A minibinder against the ascorbate-specific PTS system EIIA component

The starting design is a 90-residue minibinder that lays its third helix across its target, the ascorbate-specific PTS system EIIA component from Bacillaceae. All structures and binding outcomes here are computer predictions, not measurements.

Target sequence: MEQVHLHESRIQWEQKAGDWKDAIKKSAAPLLNDGDINETYVEAMIRNIEELGPYILIAPDVALPHARPEHGVEKAGFTVTVFKEPVPFPKGTDQSVSEARVFVCLAAVDSESHLGLLQQISGLIEDRSLIEALLQASSEADVHKALSGWNQ

Starting design: NDEPLIGGITYKQLDKIADEVLEMYKDELKENISDKAMEKFLEEAKEEVSKALDKAAGGKLSPEIKQKLIRFIILFLRIQMPYFRLDLLQ

The two are predicted to dock like this:
Amino acid sequence: MEQVHLHESRIQWEQKAGDWKDAIKKSAAPLLNDGDINETYVEAMIRNIEELGPYILIAPDVALPHARPEHGVEKAGFTVTVFKEPVPFPKGTDQSVSEARVFVCLAAVDSESHLGLLQQISGLIEDRSLIEALLQASSEADVHKALSGWNQ
Amino acid sequence: NDEPLIGGITYKQLDKIADEVLEMYKDELKENISDKAMEKFLEEAKEEVSKALDKAAGGKLSPEIKQKLIRFIILFLRIQMPYFRLDLLQ
């Protein structure tokens, strides 16, 4: 499986989102604009959270928006979007924290490419120092800078 | 055959291990998927993933590589679990 390159157009910084649905849409926008995914995929991601709760909250401060690989993906890819203001999600039955600021939107064409993308980004989402650097960003340039060592 | 991911384990083998573990816990996953239940499931799944990796690699994985694979499969299970549950409920 060839690695997917994280182009500069796939790195974003936003002051805030209107709500968690807006955050999902913003994180997916570069993929949608390039035709790598379609609206069905975006809608699937939102529907899954409405039905199952915020399963995409996979680590402190980090959300991994994604849907089933077959739902509207033309080309595998991912984005990194940092929101200055925390994005709240509907809480489940537990009292756990339900918010995130770093959104890695993941699109895969099949299960194998899904695993390959996850392997590629695991270094990012599990690196607490890198996540903290992203959280300190106050501009898109700051996000590019924080990712420069990882995104070689 | 798939290309090896790490330690000679392929993407296909990892996908199969994940499916087997999810199937093993299907009744529990059907009932409840709270944050605490999810974390408990994933903690219990580590032992089953460890056994499956040993079987797939003929017991030849170094402890370091095995732990990396376990962490990766647990992350993958976390992502796949909602889809698996949706299929069970439909």
């Amino acid at each position: 499986m060839e690695q997917v390159h994280l182009h500069e157009s796939r790195i974003q910084w936003e002051q805030k989102a209107g709500d968690w649905k807006d955050a999902i849409k913003k994180s997916a926008a570069p993929l949608l604009n390039d035709g790598d995914i379609n609206e069905t995929y975006v809608e699937a991601m939102i529907r899954n959270i409405e039905e199952l709760g915020p399963y995409i909250l996979i680590a402190p401060d980090v959300a991994l928006p994604h849907a089933r690989p077959e739902h509207g993906v033309e080309k595998a890819g991912f984005t990194v979007t940092v929101f200055k203001e925390p994005v709240p999600f509907p809480k489940g039955t537990d009292q756990s924290v339900s918010e995130a600021r770093v959104f890695v939107c993941l699109a895969a064409v099949d299960s194998e490419s899904h695993l390959g993308l996850l392997q590629q980004i695991s270094g990012l989402i599990e690196d607490r120092s890198l996540i903290e650097a992203l959280l300190q960003a106050s501009s898109e340039a700051d996000v590019h800078k924080a990712l420069s060592g990882w995104n070689q | 055959n798939d290309e090896p991911l790490i330690g000679g384990i392929t993407y296909k083998q990892l996908d199969k291990i994940a499916d087997e573990v999810l199937e093993m816990y299907k009744d529990e996953l059907k009932e409840n998927i709270s944050d605490k239940a999810m974390e408990k499931f994933l903690e219990e799944a580590k032992e089953e993933v460890s056994k499956a990796l040993d079987k797939a690699a003929g017991g030849k994985l170094s402890p370091e590589i095995k732990q990396k694979l376990i962490r990766f499969i647990i992350l993958f299970l976390r992502i796949q679990m909602p889809y698996f549950r949706l299929d069970l409920l439909q």

Along helix 3, binder F72, L75, F76 and I79 cover a largely nonpolar patch around target L115 and L118. Farther on, binder Y83 rests against target H66, A67 and R68. Salt bridges flank this stretch, joining binder R71 to target E126 and binder D87 to target R68. Each round edits the best design so far, called the reference. Residues belong to the binder unless marked as the target's.

Round 1. Owing to D2N+L75V, the complex is predicted to weaken. In the reference, loop residue D2 has no lasting partner, while L75 meets target L118, S122 and I125. The shorter valine may fail to reach them, but the variant cannot be placed reliably and neither edit is tested alone. Both are dropped.

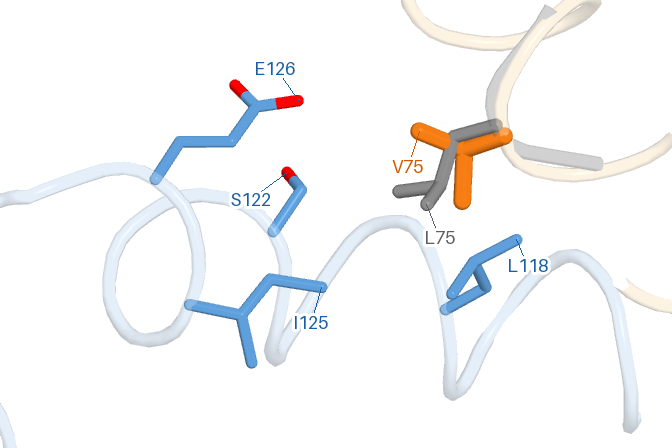
L75V, overlaid on the earlier design's pose, with the old side chain gray, the new one orange and target L118, S122, I125 and E126 blue. In every panel, a dashed line is a polar contact in that particular model; the text follows the consensus of the predictions, so the two can differ.

Round 2. If F72L+Q80M+D87E goes ahead, the reference is expected to be matched as a binder. L72 keeps target L118 and Q119 but loses target L115, while M80 settles against target R68 and H114. E87 preserves the salt bridge, though near the like charge of target E70. Gains and losses may cancel, and the reference stays.

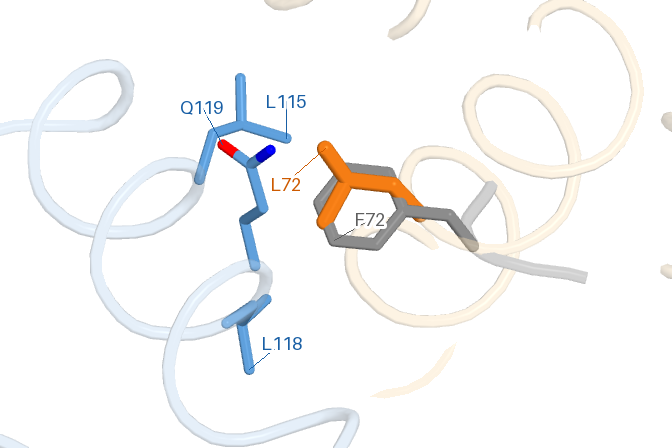
F72L beside target L115, L118 and Q119.

Round 3. Should Y83N be made, predicted recognition of the target improves. Asparagine gives up the ring's contacts with target H66 and A67 but hydrogen-bonds to the backbone of target R68, so a small amide seems to suit this loop here. Elsewhere, Q80 gains a hydrogen bond to target H114 and D35 a salt bridge to target K91, while R71 loses its own bridge. The edit is kept.

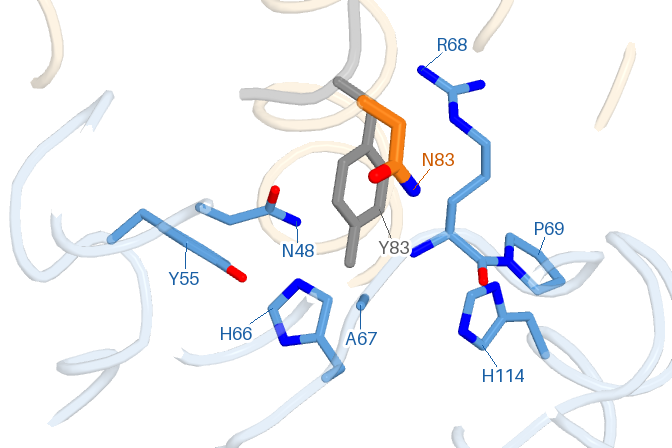
Y83N with target H66, A67, R68 and their neighbours.

Round 4. The binder bearing F72I underperforms the reference in the prediction. The phenyl ring spans target L115, L118 and Q119, and the smaller, branched isoleucine may cover them less well in this setting. With no dependable placement of the variant, that remains a guess. F72 stays.

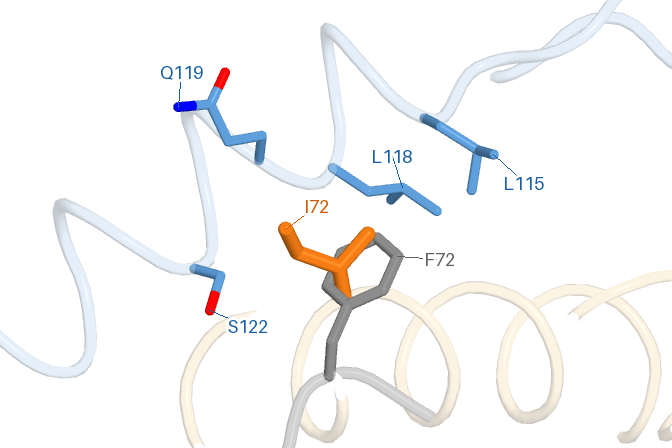
F72I beside target L115, L118, Q119 and S122.

Round 5. Against the target, P82T makes for a better predicted binder. Both residues lie against target Y55, but threonine restores the backbone NH that proline lacks, which plausibly steadies helix 3. R71 regains its bridge to target E126 and L89 reaches target E51, although a few other contacts lapse. The variant becomes the reference.

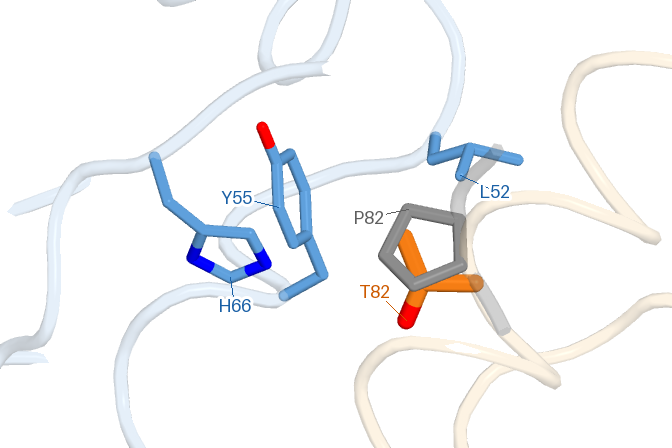
P82T among target L52, Y55 and H66.

Round 6. Owing to R78D+D87Y, the modelled complex weakens greatly. R78 ordinarily leans on target I58, a nonpolar surface ill suited to a short carboxylate, and tyrosine cannot replace the charge that pairs D87 with target R68. Either loss could be responsible, and the variant finds no convincing position. Neither edit is kept.

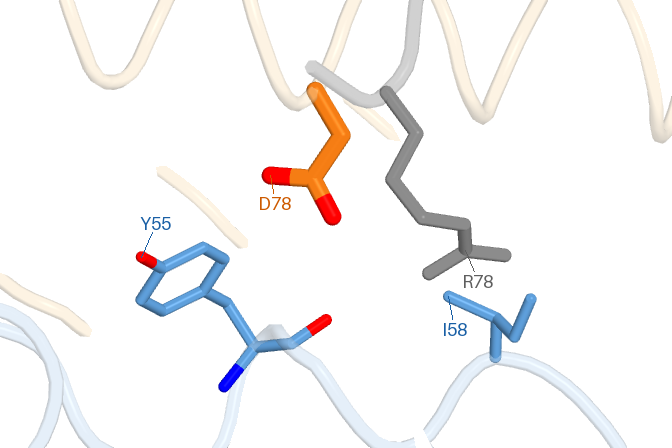
R78D near target Y55 and I58.

Round 7. If F84L goes ahead, the variant is predicted to bind about as well as the reference. Either side chain only grazes target R68, so this position on helix 3 probably adds little to recognition. The reference keeps F84.

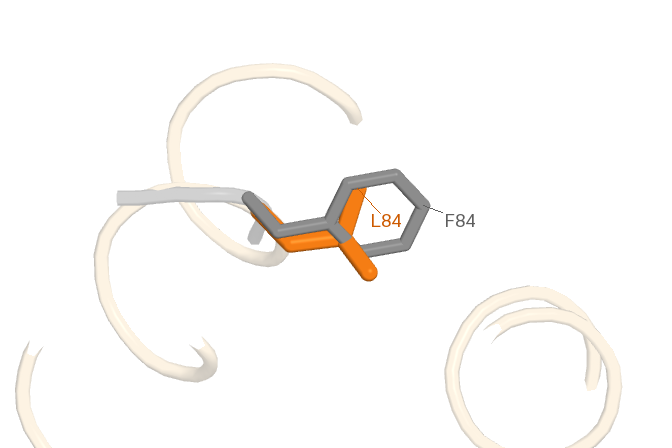
F84L, with no target residue near enough to draw.

Round 8. Should F72I+N83Y be made, recognition of the target is expected to improve. I72 retains only target Q119, while Y83 again covers target H66, A67 and R68 and hydrogen-bonds to that loop's backbone. Y11 gains target E112, and F76 gains target H114. Separately, I72 and Y83 are the less favored choices in rounds 4 and 3. The intervening P82T may alter how the helix sits, but the contacts do not settle this. Both edits carry forward.

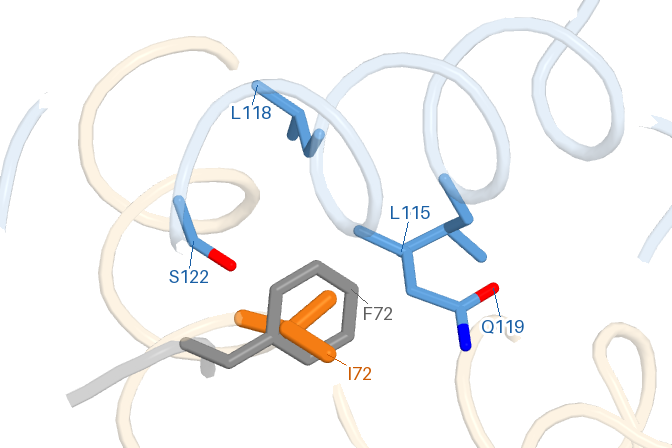
F72I facing target L115, L118, Q119 and S122.

Round 9. The binder bearing F76L+L89F is predicted to underperform the reference. L76 holds target L115 and L118 but loses the ring's contact with target H114. Near the chain's end, F89 keeps target L52 but leaves target E51. Thinner packing at either site could explain the decline, and both edits are discarded.

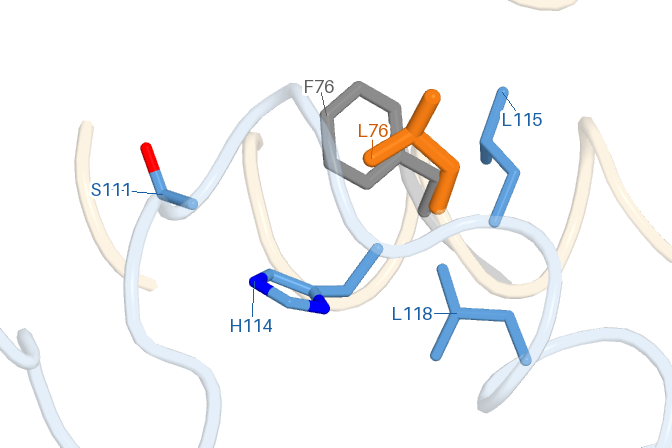
F76L beside target S111, H114, L115 and L118.

Round 10. Against the target, Q80H+Y83W makes for a worse predicted binder. H80, like glutamine, merely brushes target H114. The larger W83 reaches target P69 and H114, but forfeits target H66 and the hydrogen bond to the backbone of target A67. A well-placed polar group may matter more here than ring area. The reference is unchanged.

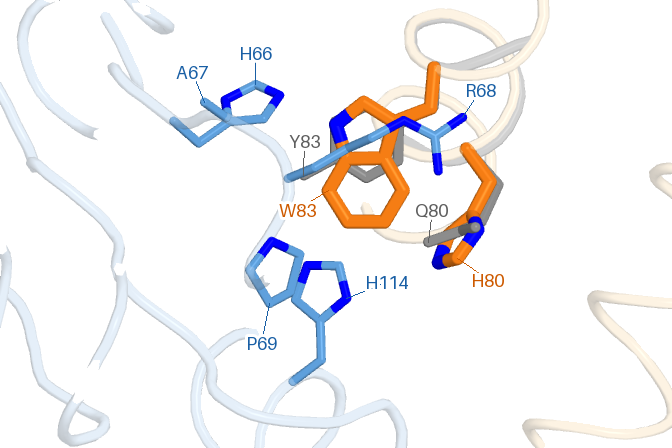
Q80H+Y83W with target H66, A67, R68, P69 and H114.

Round 11. Owing to Y83Q+R85F, the computed complex weakens sharply. Q83 contacts only target R68, while F85 rests on target L52 as arginine does. Losing the tyrosine ring is an incomplete explanation, given asparagine's gain in round 3. Glutamine, however, lacks the hydrogen bond to the target backbone that both of those make. The lost charge at 85 may also count. Both edits are set aside.

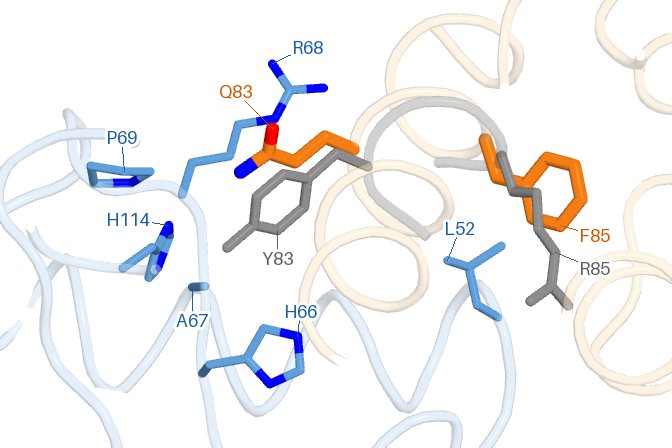
Y83Q+R85F with target L52, H66, A67, R68 and nearby residues.

Round 12. If T82W+R85V goes ahead, predicted binding roughly matches that of the reference. W82 keeps target Y55 and adds target L52, which V85 still touches, but L89 loses its hold on that leucine. Packing seems to be redistributed with no net benefit, so the reference stands.

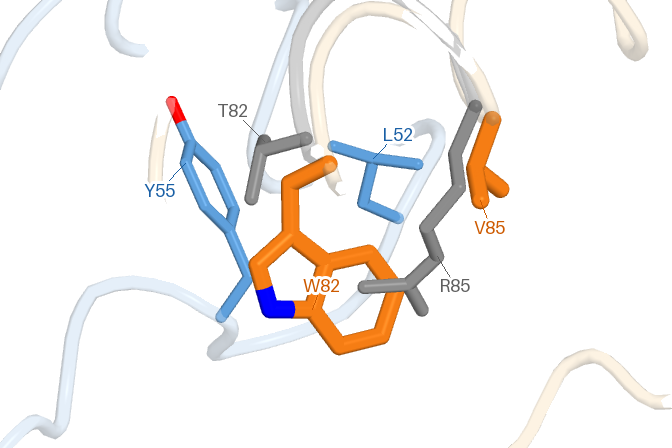
T82W+R85V beside target L52 and Y55.

Round 13. Should F76Y+L89D be made, modelled recognition deteriorates. Y76 keeps the ring's packing and adds a hydrogen bond to target S111. D89 gives up leucine's contact with target L52 and puts a negative charge beside target E51, a repulsion that probably outweighs the new bond. The pair is not kept.

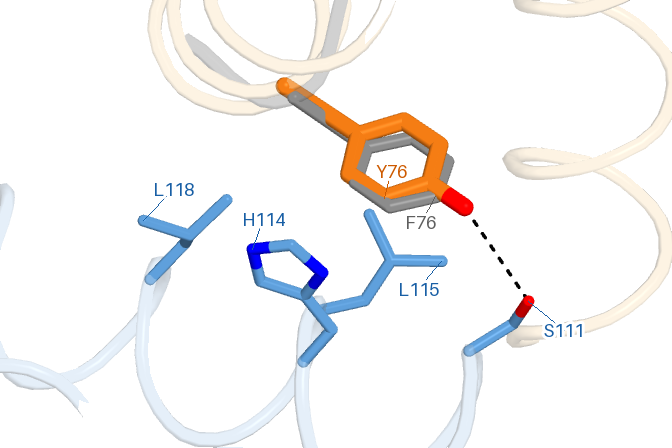
F76Y among target S111, H114, L115 and L118.

Round 14. The binder bearing L14A+D19K+F76Y is predicted to outperform the reference. On helix 1, A14 still meets target L115, and K19 just reaches target S111, whereas aspartate has no regular contact. Y76 again hydrogen-bonds to target S111, now without D89. Its hydroxyl is a plausible source of the gain, though the helix 1 edits may share the credit. All three are adopted.

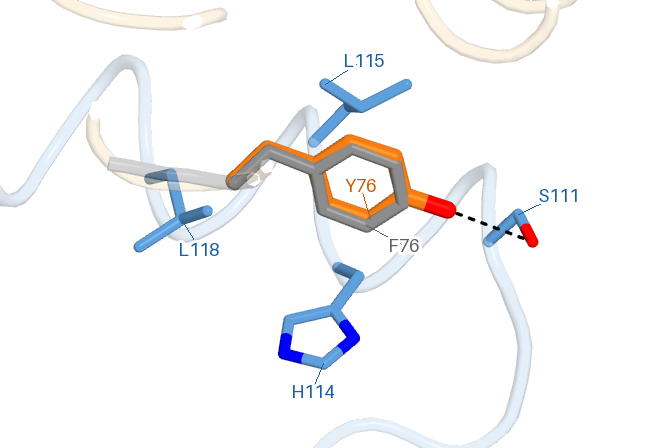
F76Y shown with target S111, H114, L115 and L118.

Round 15. Against the target, E3K+L5F makes for a better binder in the prediction. In the N-terminal loop, K3 replaces a like-charge encounter with target E112 by a salt bridge. F5 extends leucine's contact with target Q119 onto target L115, and I72 picks up target L118. Charge pairing and broader packing may both contribute, and both edits are kept.

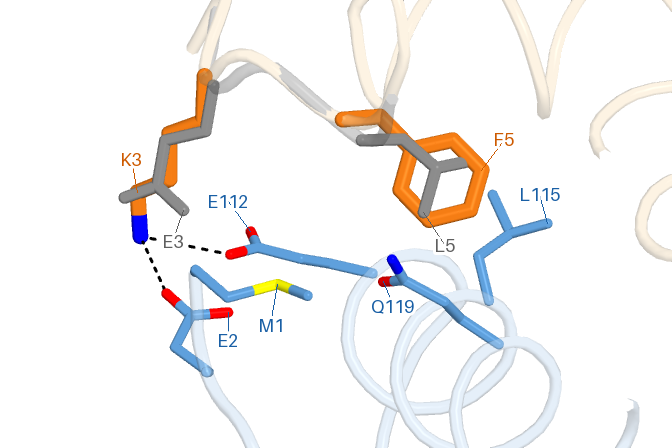
E3K+L5F with target M1, E2, E112, L115 and Q119.

This last reference is the best design overall and is predicted to bind far better than the start, from which it differs by E3K+L5F+L14A+D19K+F72I+F76Y+P82T.

Final design: NDKPFIGGITYKQADKIAKEVLEMYKDELKENISDKAMEKFLEEAKEEVSKALDKAAGGKLSPEIKQKLIRIIILYLRIQMTYFRLDLLQ

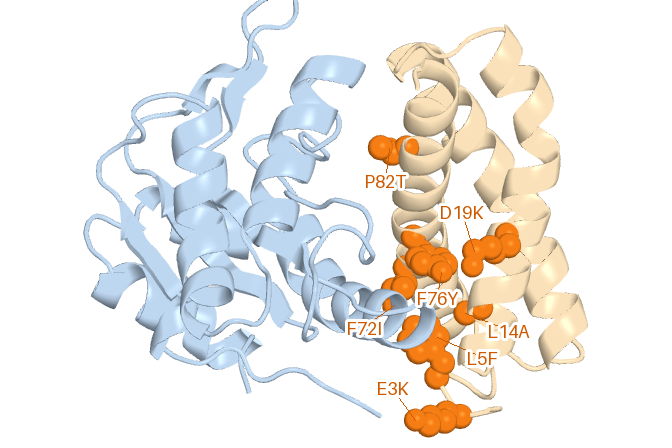
The whole final complex, with the target pale blue, the binder pale orange and side chains that differ from the start as orange spheres.

The predictions favor a nonpolar face over target L115, L118 and Q119, built from binder positions 72, 75, 76 and 79 and supported by F5 and Y11. Leucine suits 75, and 76 appears to want an aromatic ring, with tyrosine also reaching target S111. Position 82 fares better as threonine than as proline. Position 83 seems to need a side chain that hydrogen-bonds to the target loop's backbone, either tyrosine or asparagine. That choice, like the one between phenylalanine and isoleucine at 72, appears to depend on the surrounding sequence.

Around this core, the predictions favor complementary charges: K3 opposite target E112, R71 opposite target E126 and an acid at 87 opposite target R68. The evidence on what to avoid comes mostly from combined edits. It argues against shortening 75 or 76, placing tryptophan or glutamine at 83, setting an acid at 89 beside target E51, and giving up R78 and D87 together.